The target was an ASCH domain-containing protein from Bacteroidota.

Target sequence: MKTISIRQPWASLICHGIKDIENRTWSCPKKYLGQRVLIHSSGKPLNYDNFYDSILTNEQLLALPENKEWKDFNFCTGSIIGSVKIVDCVQNHSSIWAEKGVYNWVLKDAILFDKPISNVKGKLSFWDYPYCGIEER

Starting nanobody, numbered sequentially along the chain: QVQLVESGGGLVQVGGSLRLSCVVSGSISRLVLVGWYRQAPGKRREMVADINFRGIINYAGSVKGRFTISRDNAKKTSYLQMNNVKPEDTGVYYCRLRLFGTYWGQGTQVTVSS

Predicted structure:
């Protein structure tokens, strides 16, 4: 199944269905539009004390669920944590998650796995992971 | 960890005034959305007032014109000025912070007597 590596905390925010945009300097290939992809979490381990004060805007903080704390998001790294559909690729999207000057990959139908698939090394771009889960196509 | 401590509750006469304070402590640098909720005996907890990072304020219709919410970002403190209090204002008042998730204080009792 096609997989993309995303740095934490963004990978978990996507799989929780909170972040509806993946920002990339390159356009999503048309063949992946409408396809479900696995999300591999990458990056350094997060320190809770530095996360919310240094990374998110005030509007992004208000978009977080009222009933969840940092510990509920599971910001693990080196793991397949869920899946999402890539439904569009645009620029200057109006989402609070969209960055200017890059491509905004529009995401829908996020799934967070009950258990992450740990100890998975990330790769660049789209890459293949042997996954025998739910087929959405 | 983030902690919220309310103070200033107590007994107040109908038509009187009371000022509640909520001090936010812990590893935070900003108040994104802070507010006050109240719970009367046998009722659900209800919003009273909140103020967001842009200074936008919302009041429950039942307190509008009588209560004033404010904040001091340097002290990480929210205030609820309660004026012209009524018997229906009796309840436990909770401070609420929206940040990464939602945080509540332990509450402070307000009792309005005739």
């Amino acid at each position: 199944m096609k997989t993309i590596s995303i740095r934490q905390p963004w990978a978990s925010l996507i799989c929780h269905g909170i972040k509806d945009i993946e920002n990339r300097t390159w356009s999503c290939p048309k063949k992946y539009l409408g396809q479900r992809v696995l999300i591999h979490s990458s990056g350094k381990p997060l320190n809770y004390d530095n996360f919310y004060d240094s990374i998110l805007t005030n509007e992004q903080l208000l978009a977080l669920p009222e009933n969840k704390e940092w510990k509920d998001f599971n910001f693990c790294t080196g793991s397949i944590i869920g899946s999402v559909k890539i439904v569009d690729c645009v620029q200057n999207h109006s989402s609070i998650w969209a960055e200017k000057g890059v491509y905004n990959w529009v995401l829908k139908d996020a799934i967070l796995f009950d258990k992450p698939i740990s100890n998975v090394k990330g790769k660049l771009s789209f890459w293949d992971y042997p996954y025998c889960g739910i087929e959405e196509r | 960890q983030v902690q919220l401590v309310e103070s200033g509750g107590g007994l107040v006469q109908v038509g009187g005034s009371l000022r509640l304070s909520c001090v936010v402590s812990g590893s935070i640098s900003r108040l994104v959305l802070v507010g006050w909720y109240r719970q009367a005996p046998g009722k659900r907890r209800e919003m009273v007032a909140d103020i967001n990072f842009r200074g936008i304020i919302n009041y429950a219709g039942s307190v509008k014109g009588r209560f004033t919410i404010s904040r001091d970002n340097a002290k990480k403190t929210s205030y609820l000025q309660m004026n012209n209090v009524k018997p229906e204002d009796t309840g436990v008042y909770y401070c609420r912070l929206r940040l990464f998730g939602t945080y509540w204080g332990q509450g402070t009792q307000v009792t309005v007597s005739s």

All structures and binding effects described here were computed, and none was measured.

The first trial changed the binder's Ser27 to Ala, at a CDR1 position that rested against the target's Asp49. Computed against the starting design, which served as the reference, the mutation was negative for binding. The variant could not be placed reliably, so no contacts explained the loss.

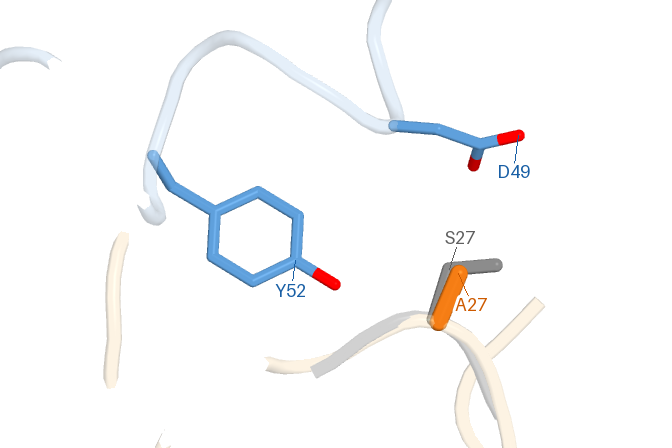
Ser27 to Ala, overlaid on the earlier pose near the target's Asp49 and Tyr52, with the old side chain gray, the new one orange and target residues blue. Throughout, dashed lines are the polar contacts of just the one model drawn; the text follows the consensus of the predictions, so the two can differ.

Trial 2 combined Ser27 to Gly with Arg30 to Thr, also in CDR1. Ser27 touched the target's Asp49, while Arg30 hydrogen-bonded to Asn58 and the backbone of Tyr52 and Leu56. After these mutations, the predicted affinity was lower, and the pose was uncertain. Threonine lacks arginine's reach, but the glycine could also have contributed.

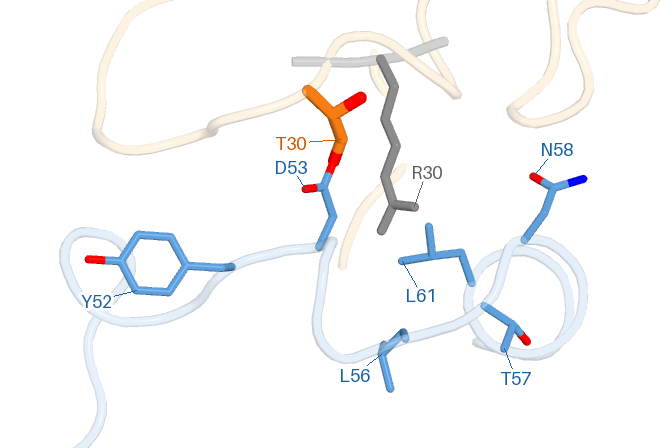
Arg30 to Thr, with the target's Tyr52, Asp53, Leu56 and Asn58.

Trial 3 paired Leu33 to Val in CDR1 with Arg98 to Asn in CDR3. Leu33 lay against the target's Leu62, and Arg98 formed a salt bridge with Glu66 and hydrogen bonds to the backbone of Leu62 and Leu64. With this pair, the modelled association seemed to deteriorate. No dependable pose emerged. Losing the charge opposite Glu66 was a plausible cause, though inseparable from shortening the leucine.

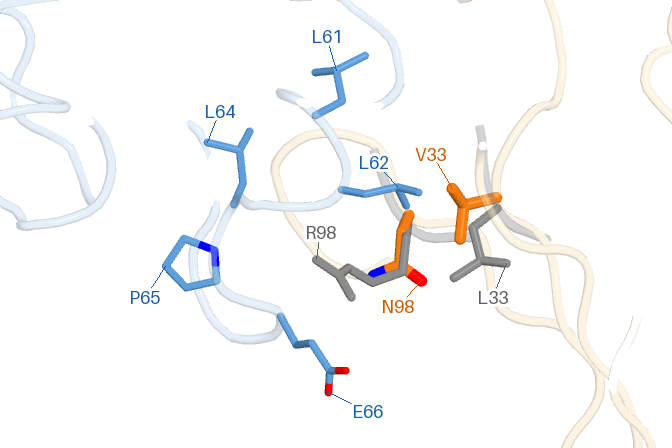
Arg98 to Asn and Leu33 to Val, overlaid on the earlier pose beside the target's Leu62, Leu64 and Glu66.

Trial 4 changed Leu99 to Ser in CDR3, where the leucine packed against the target's Tyr52. Our model estimated that this boosted binding, and the variant became the reference. The serine only grazed the target's Asp53, Leu61 and Leu64, but the neighboring binder residue, Phe100, gained contacts with Asp53 and Leu61. A smaller side chain probably let the loop settle more closely.

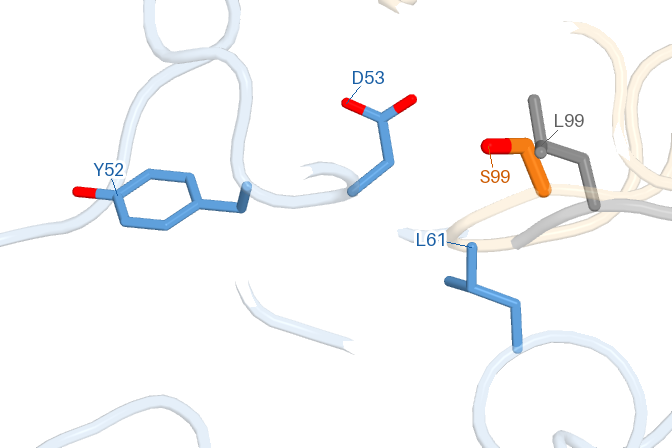
Leu99 to Ser, with the target's Tyr52, Asp53 and Leu61.

Trial 5 introduced Val32 to Gly in CDR1 and Phe100 to Ala in CDR3. Val32 contacted the target's Asn58, Leu61 and Leu62, while Phe100 sat in a largely hydrophobic pocket that included Tyr52, Leu61, Leu64, Trp70 and Phe75. For predicted binding, the pair was strongly detrimental, and no trustworthy pose remained. Both mutations removed nonpolar surface, so either could have undermined the packing.

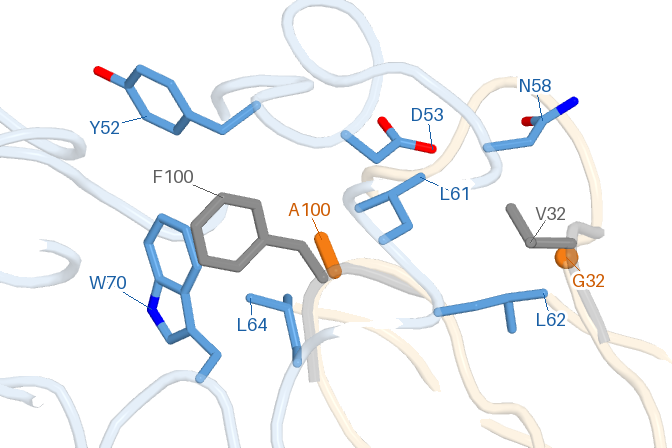
Phe100 to Ala and Val32 to Gly, overlaid on the earlier pose among the target's Tyr52, Leu61, Leu62 and Trp70.

Trial 6 returned to Ser27 to Ala, now with Ser99 present. In this reference, Ser27 touched the target's Asp49 and hydrogen-bonded to the backbone of Tyr48. The computed effect was positive for binding, and the mutation was carried forward. Alanine gave up the hydrogen bond but packed against both Asp49 and Phe51, whose ring suits a methyl group. Since the same mutation had fared worse in the first trial, its value apparently depended on the seating that Ser99 allowed.

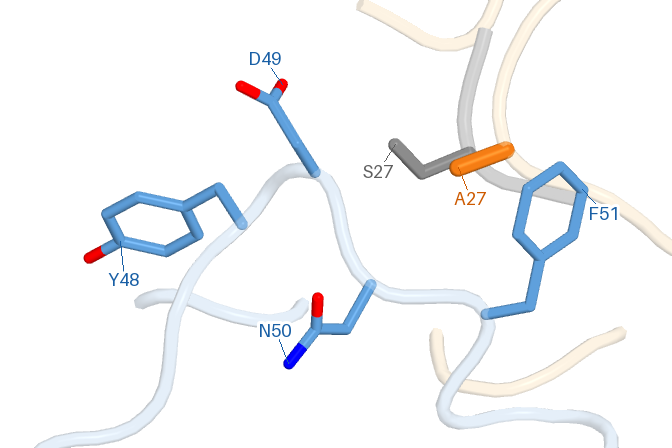
Ser27 to Ala, with the target's Tyr48, Asp49 and Phe51.

Trial 7 combined Arg54 to Asp in CDR2 with Phe100 to Leu. Arg54 formed a salt bridge with the target's Glu59, and Phe100 occupied the hydrophobic pocket. After these mutations, the predicted affinity was higher, and both entered the reference. Asp54 made no lasting target contact, while Leu100 packed against a smaller patch comprising Tyr52, Asp53, Leu61 and Trp70. The binder's Arg30 gained a backbone hydrogen bond to Asp53, and its Thr102 gained packing against Glu66 and a hydrogen bond to the backbone of Pro65. A closer fit elsewhere may have outweighed the lost contacts, although neither mutation could be credited alone.

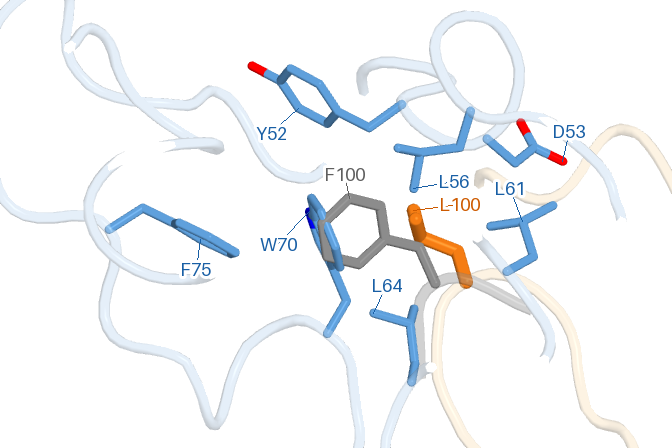
Phe100 to Leu, with the target's Tyr52, Asp53, Leu61, Trp70 and Phe75.

Trial 8 changed Ser99 to Leu, restoring the original residue where serine only brushed the target's Asp53, Leu61 and Leu64. With this mutation, the modelled association seemed to deteriorate sharply. The variant had no well-defined pose. Together with trial 4, this suggested that leucine crowded the interface here, whether the next residue was phenylalanine or leucine.

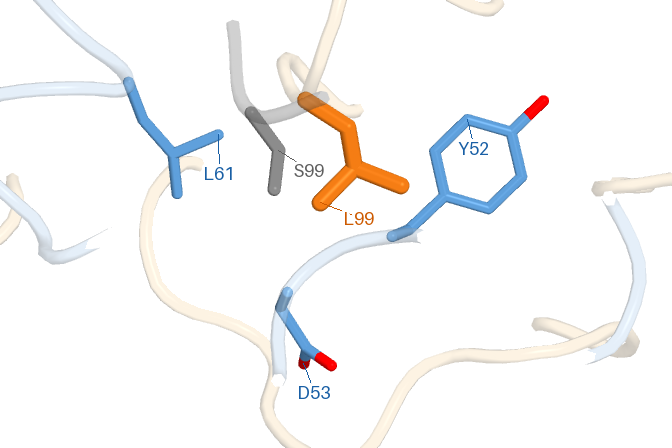
Ser99 to Leu, with the target's Tyr52, Asp53 and Leu61.

Trial 9 paired Phe53 to Tyr in CDR2 with Gly101 to Val in CDR3. Phe53 lay against the target's Asn58 and Leu62, and Gly101 made only glancing contact with Leu64, Lys68, Glu69 and Trp70. Our model estimated that the pair greatly diminished binding. Tyr53 kept the same partners, and Val101 reached the target's Tyr48, Trp70 and Lys71. However, the binder's Leu100 traded Tyr52 for Phe51, its Ala27 left Phe51, and its Arg30 lost the backbone hydrogen bond to Asp53. The valine may have displaced the binder, but an effect of the tyrosine could not be excluded.

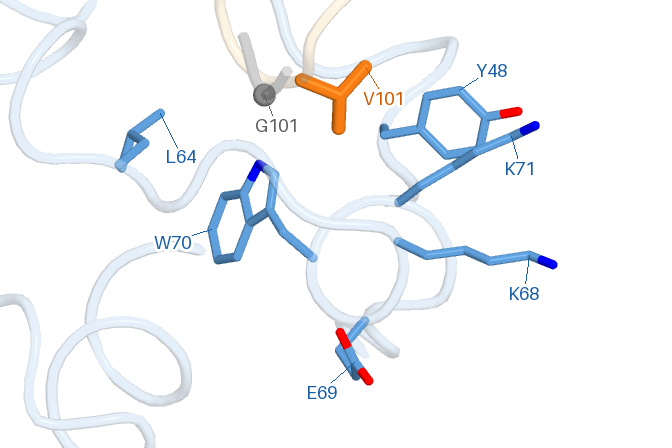
Gly101 to Val, with the target's Tyr48, Trp70 and Lys71.

Trial 10 changed Ser29 to Asn in CDR1. The serine packed against the target's Phe51 and hydrogen-bonded to Asp53 through both backbone and side chain. For predicted binding, the mutation was about neutral, and the reference kept serine. Asparagine retained the packing and the backbone bond, suggesting that the side-chain bond was dispensable.

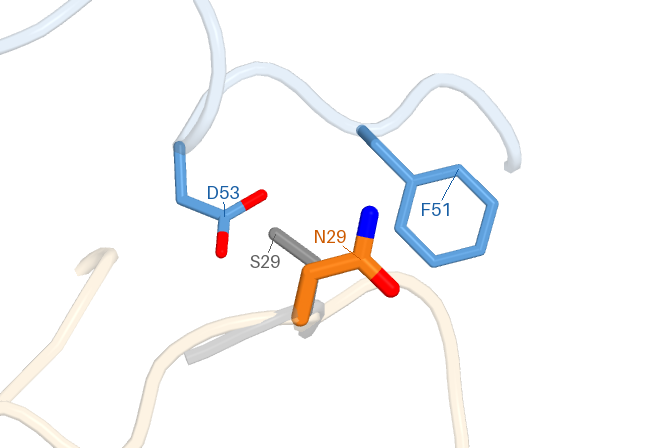
Ser29 to Asn, with the target's Phe51 and Asp53.

Trial 11 changed Ser29 to Lys, at the same position beside the target's Phe51 and Asp53. Computed against the reference, this was strongly negative for binding. Only the backbone bond to Asp53 survived, and no salt bridge formed. Because asparagine had lost the side-chain bond harmlessly, the likelier causes were the lost Phe51 packing and the difficulty of accommodating a long, charged residue.

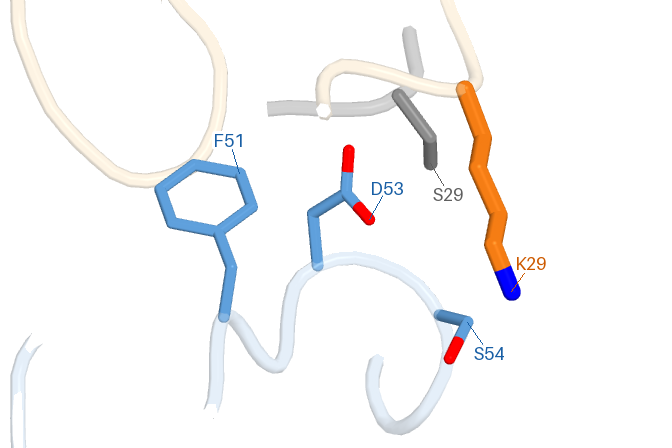
Ser29 to Lys, with the target's Phe51, Asp53 and Ser54.

Trial 12 changed Arg96 to Leu in CDR3, where the arginine formed a salt bridge with the target's Glu66. After this mutation, the predicted affinity was much lower. Leucine made no persistent contact with the target. The binder's Arg98 also paired with Glu66, but apparently could not compensate for the missing charge.

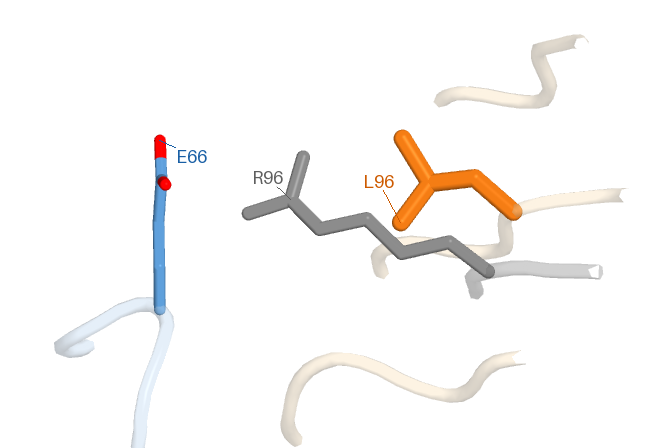
Arg96 to Leu, with the target's Glu66.

Trial 13 changed Arg30 to Ser. The arginine's side chain hydrogen-bonded to the target's Asn58 and the backbone of Asp53 and Leu56, while its own backbone also bonded to Asp53. With serine, the modelled association seemed to deteriorate markedly. The bond to Asn58 and the bond from the binder's backbone remained, but those to the target's backbone disappeared. Arginine's length and multiple donors probably mattered, consistent with the threonine variant in trial 2.

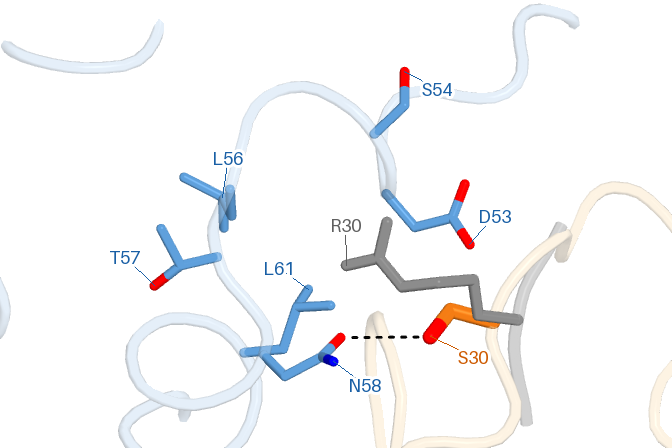
Arg30 to Ser, with the target's Asp53, Leu56 and Asn58.

Trial 14 changed Gly101 to Leu, where glycine skimmed the target's Leu64, Lys68, Glu69 and Trp70. Our model estimated that this greatly diminished binding. Leucine reached Lys71, and the binder's Phe53 picked up Glu59, but Ala27 lost both Asp49 and Phe51, and Arg30 again lost its backbone bond to Asp53. The resemblance to trial 9 suggested that bulk at this CDR3 position shifted the whole binder and loosened CDR1.

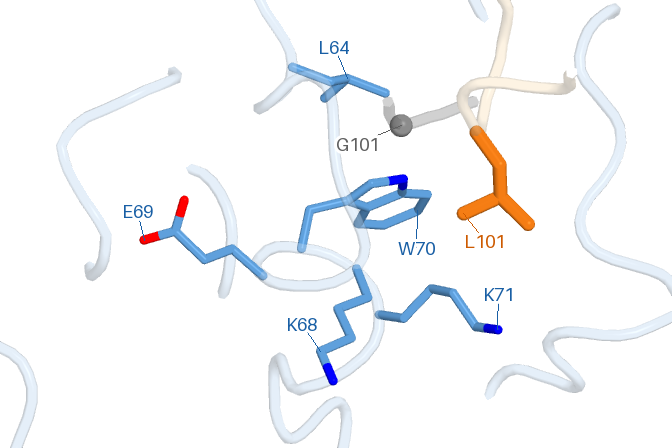
Gly101 to Leu, with the target's Leu64, Lys68, Trp70 and Lys71.

Trial 15 combined Val32 to Leu with Leu100 to Phe. Val32 touched the target's Asn58, Leu61 and Leu62, and Leu100 touched Tyr52, Asp53, Leu61 and Trp70. For predicted binding, the pair was strongly detrimental. Leu32 kept the same partners, while Phe100 reached farther, to residues including Pro9, Leu13 and Phe75. Despite new contacts elsewhere, the binder's Leu33 and Phe53 both left the target's Leu62, and its Thr102 lost the bond to Pro65. The added bulk may have pried these regions apart, though the two mutations were not separated.

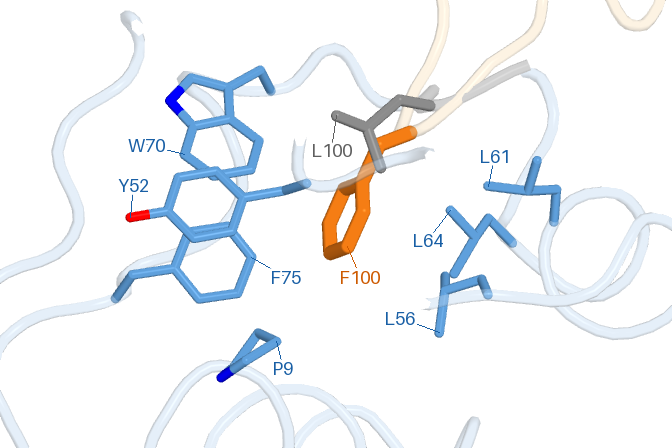
Leu100 to Phe, with the target's Pro9, Tyr52, Trp70 and Phe75.

The best design was the reference established in trial 7, carrying Ser27 to Ala, Arg54 to Asp, Leu99 to Ser and Phe100 to Leu. It was predicted to bind far better than the starting nanobody, with moderate confidence in the modelled interface.

Final sequence: QVQLVESGGGLVQVGGSLRLSCVVSGAISRLVLVGWYRQAPGKRREMVADINFDGIINYAGSVKGRFTISRDNAKKTSYLQMNNVKPEDTGVYYCRLRSLGTYWGQGTQVTVSS

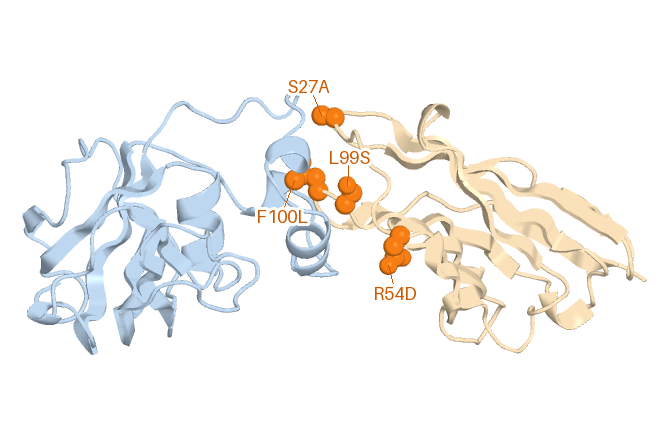
The final complex, with the target pale blue, the binder pale orange and the side chains that differ from the start as orange spheres.

The predictions favored a binder with two well-placed arginines: Arg30, reaching the target's Asn58 and the backbone of Asp53 and Leu56, and Arg96, pairing with Glu66. Arg98 also engaged Glu66, although it was never mutated alone. The salt bridge to the target's Glu59 appeared expendable.

Hydrophobic packing came from the binder's Val32, Leu33 and Phe53 around the target's Leu62, and from Leu100 against Tyr52, Leu61 and Trp70. The evidence for these side chains came only from paired mutations, but it supported moderate size at positions 32 and 100. The binder's Thr102 and Tyr103 added hydrogen bonds to the target's backbone and were not varied.

The predictions also favored small residues on either side of Leu100, with serine at 99 and glycine at 101. In CDR1, they favored serine or asparagine at 29 and, once Ser99 was present, alanine at 27. They argued against replacing Arg30 or Arg96 with shorter, uncharged residues, placing lysine at 29, or adding bulk at 99 or 101, where a larger side chain seemed to cost more in overall fit than it gained locally.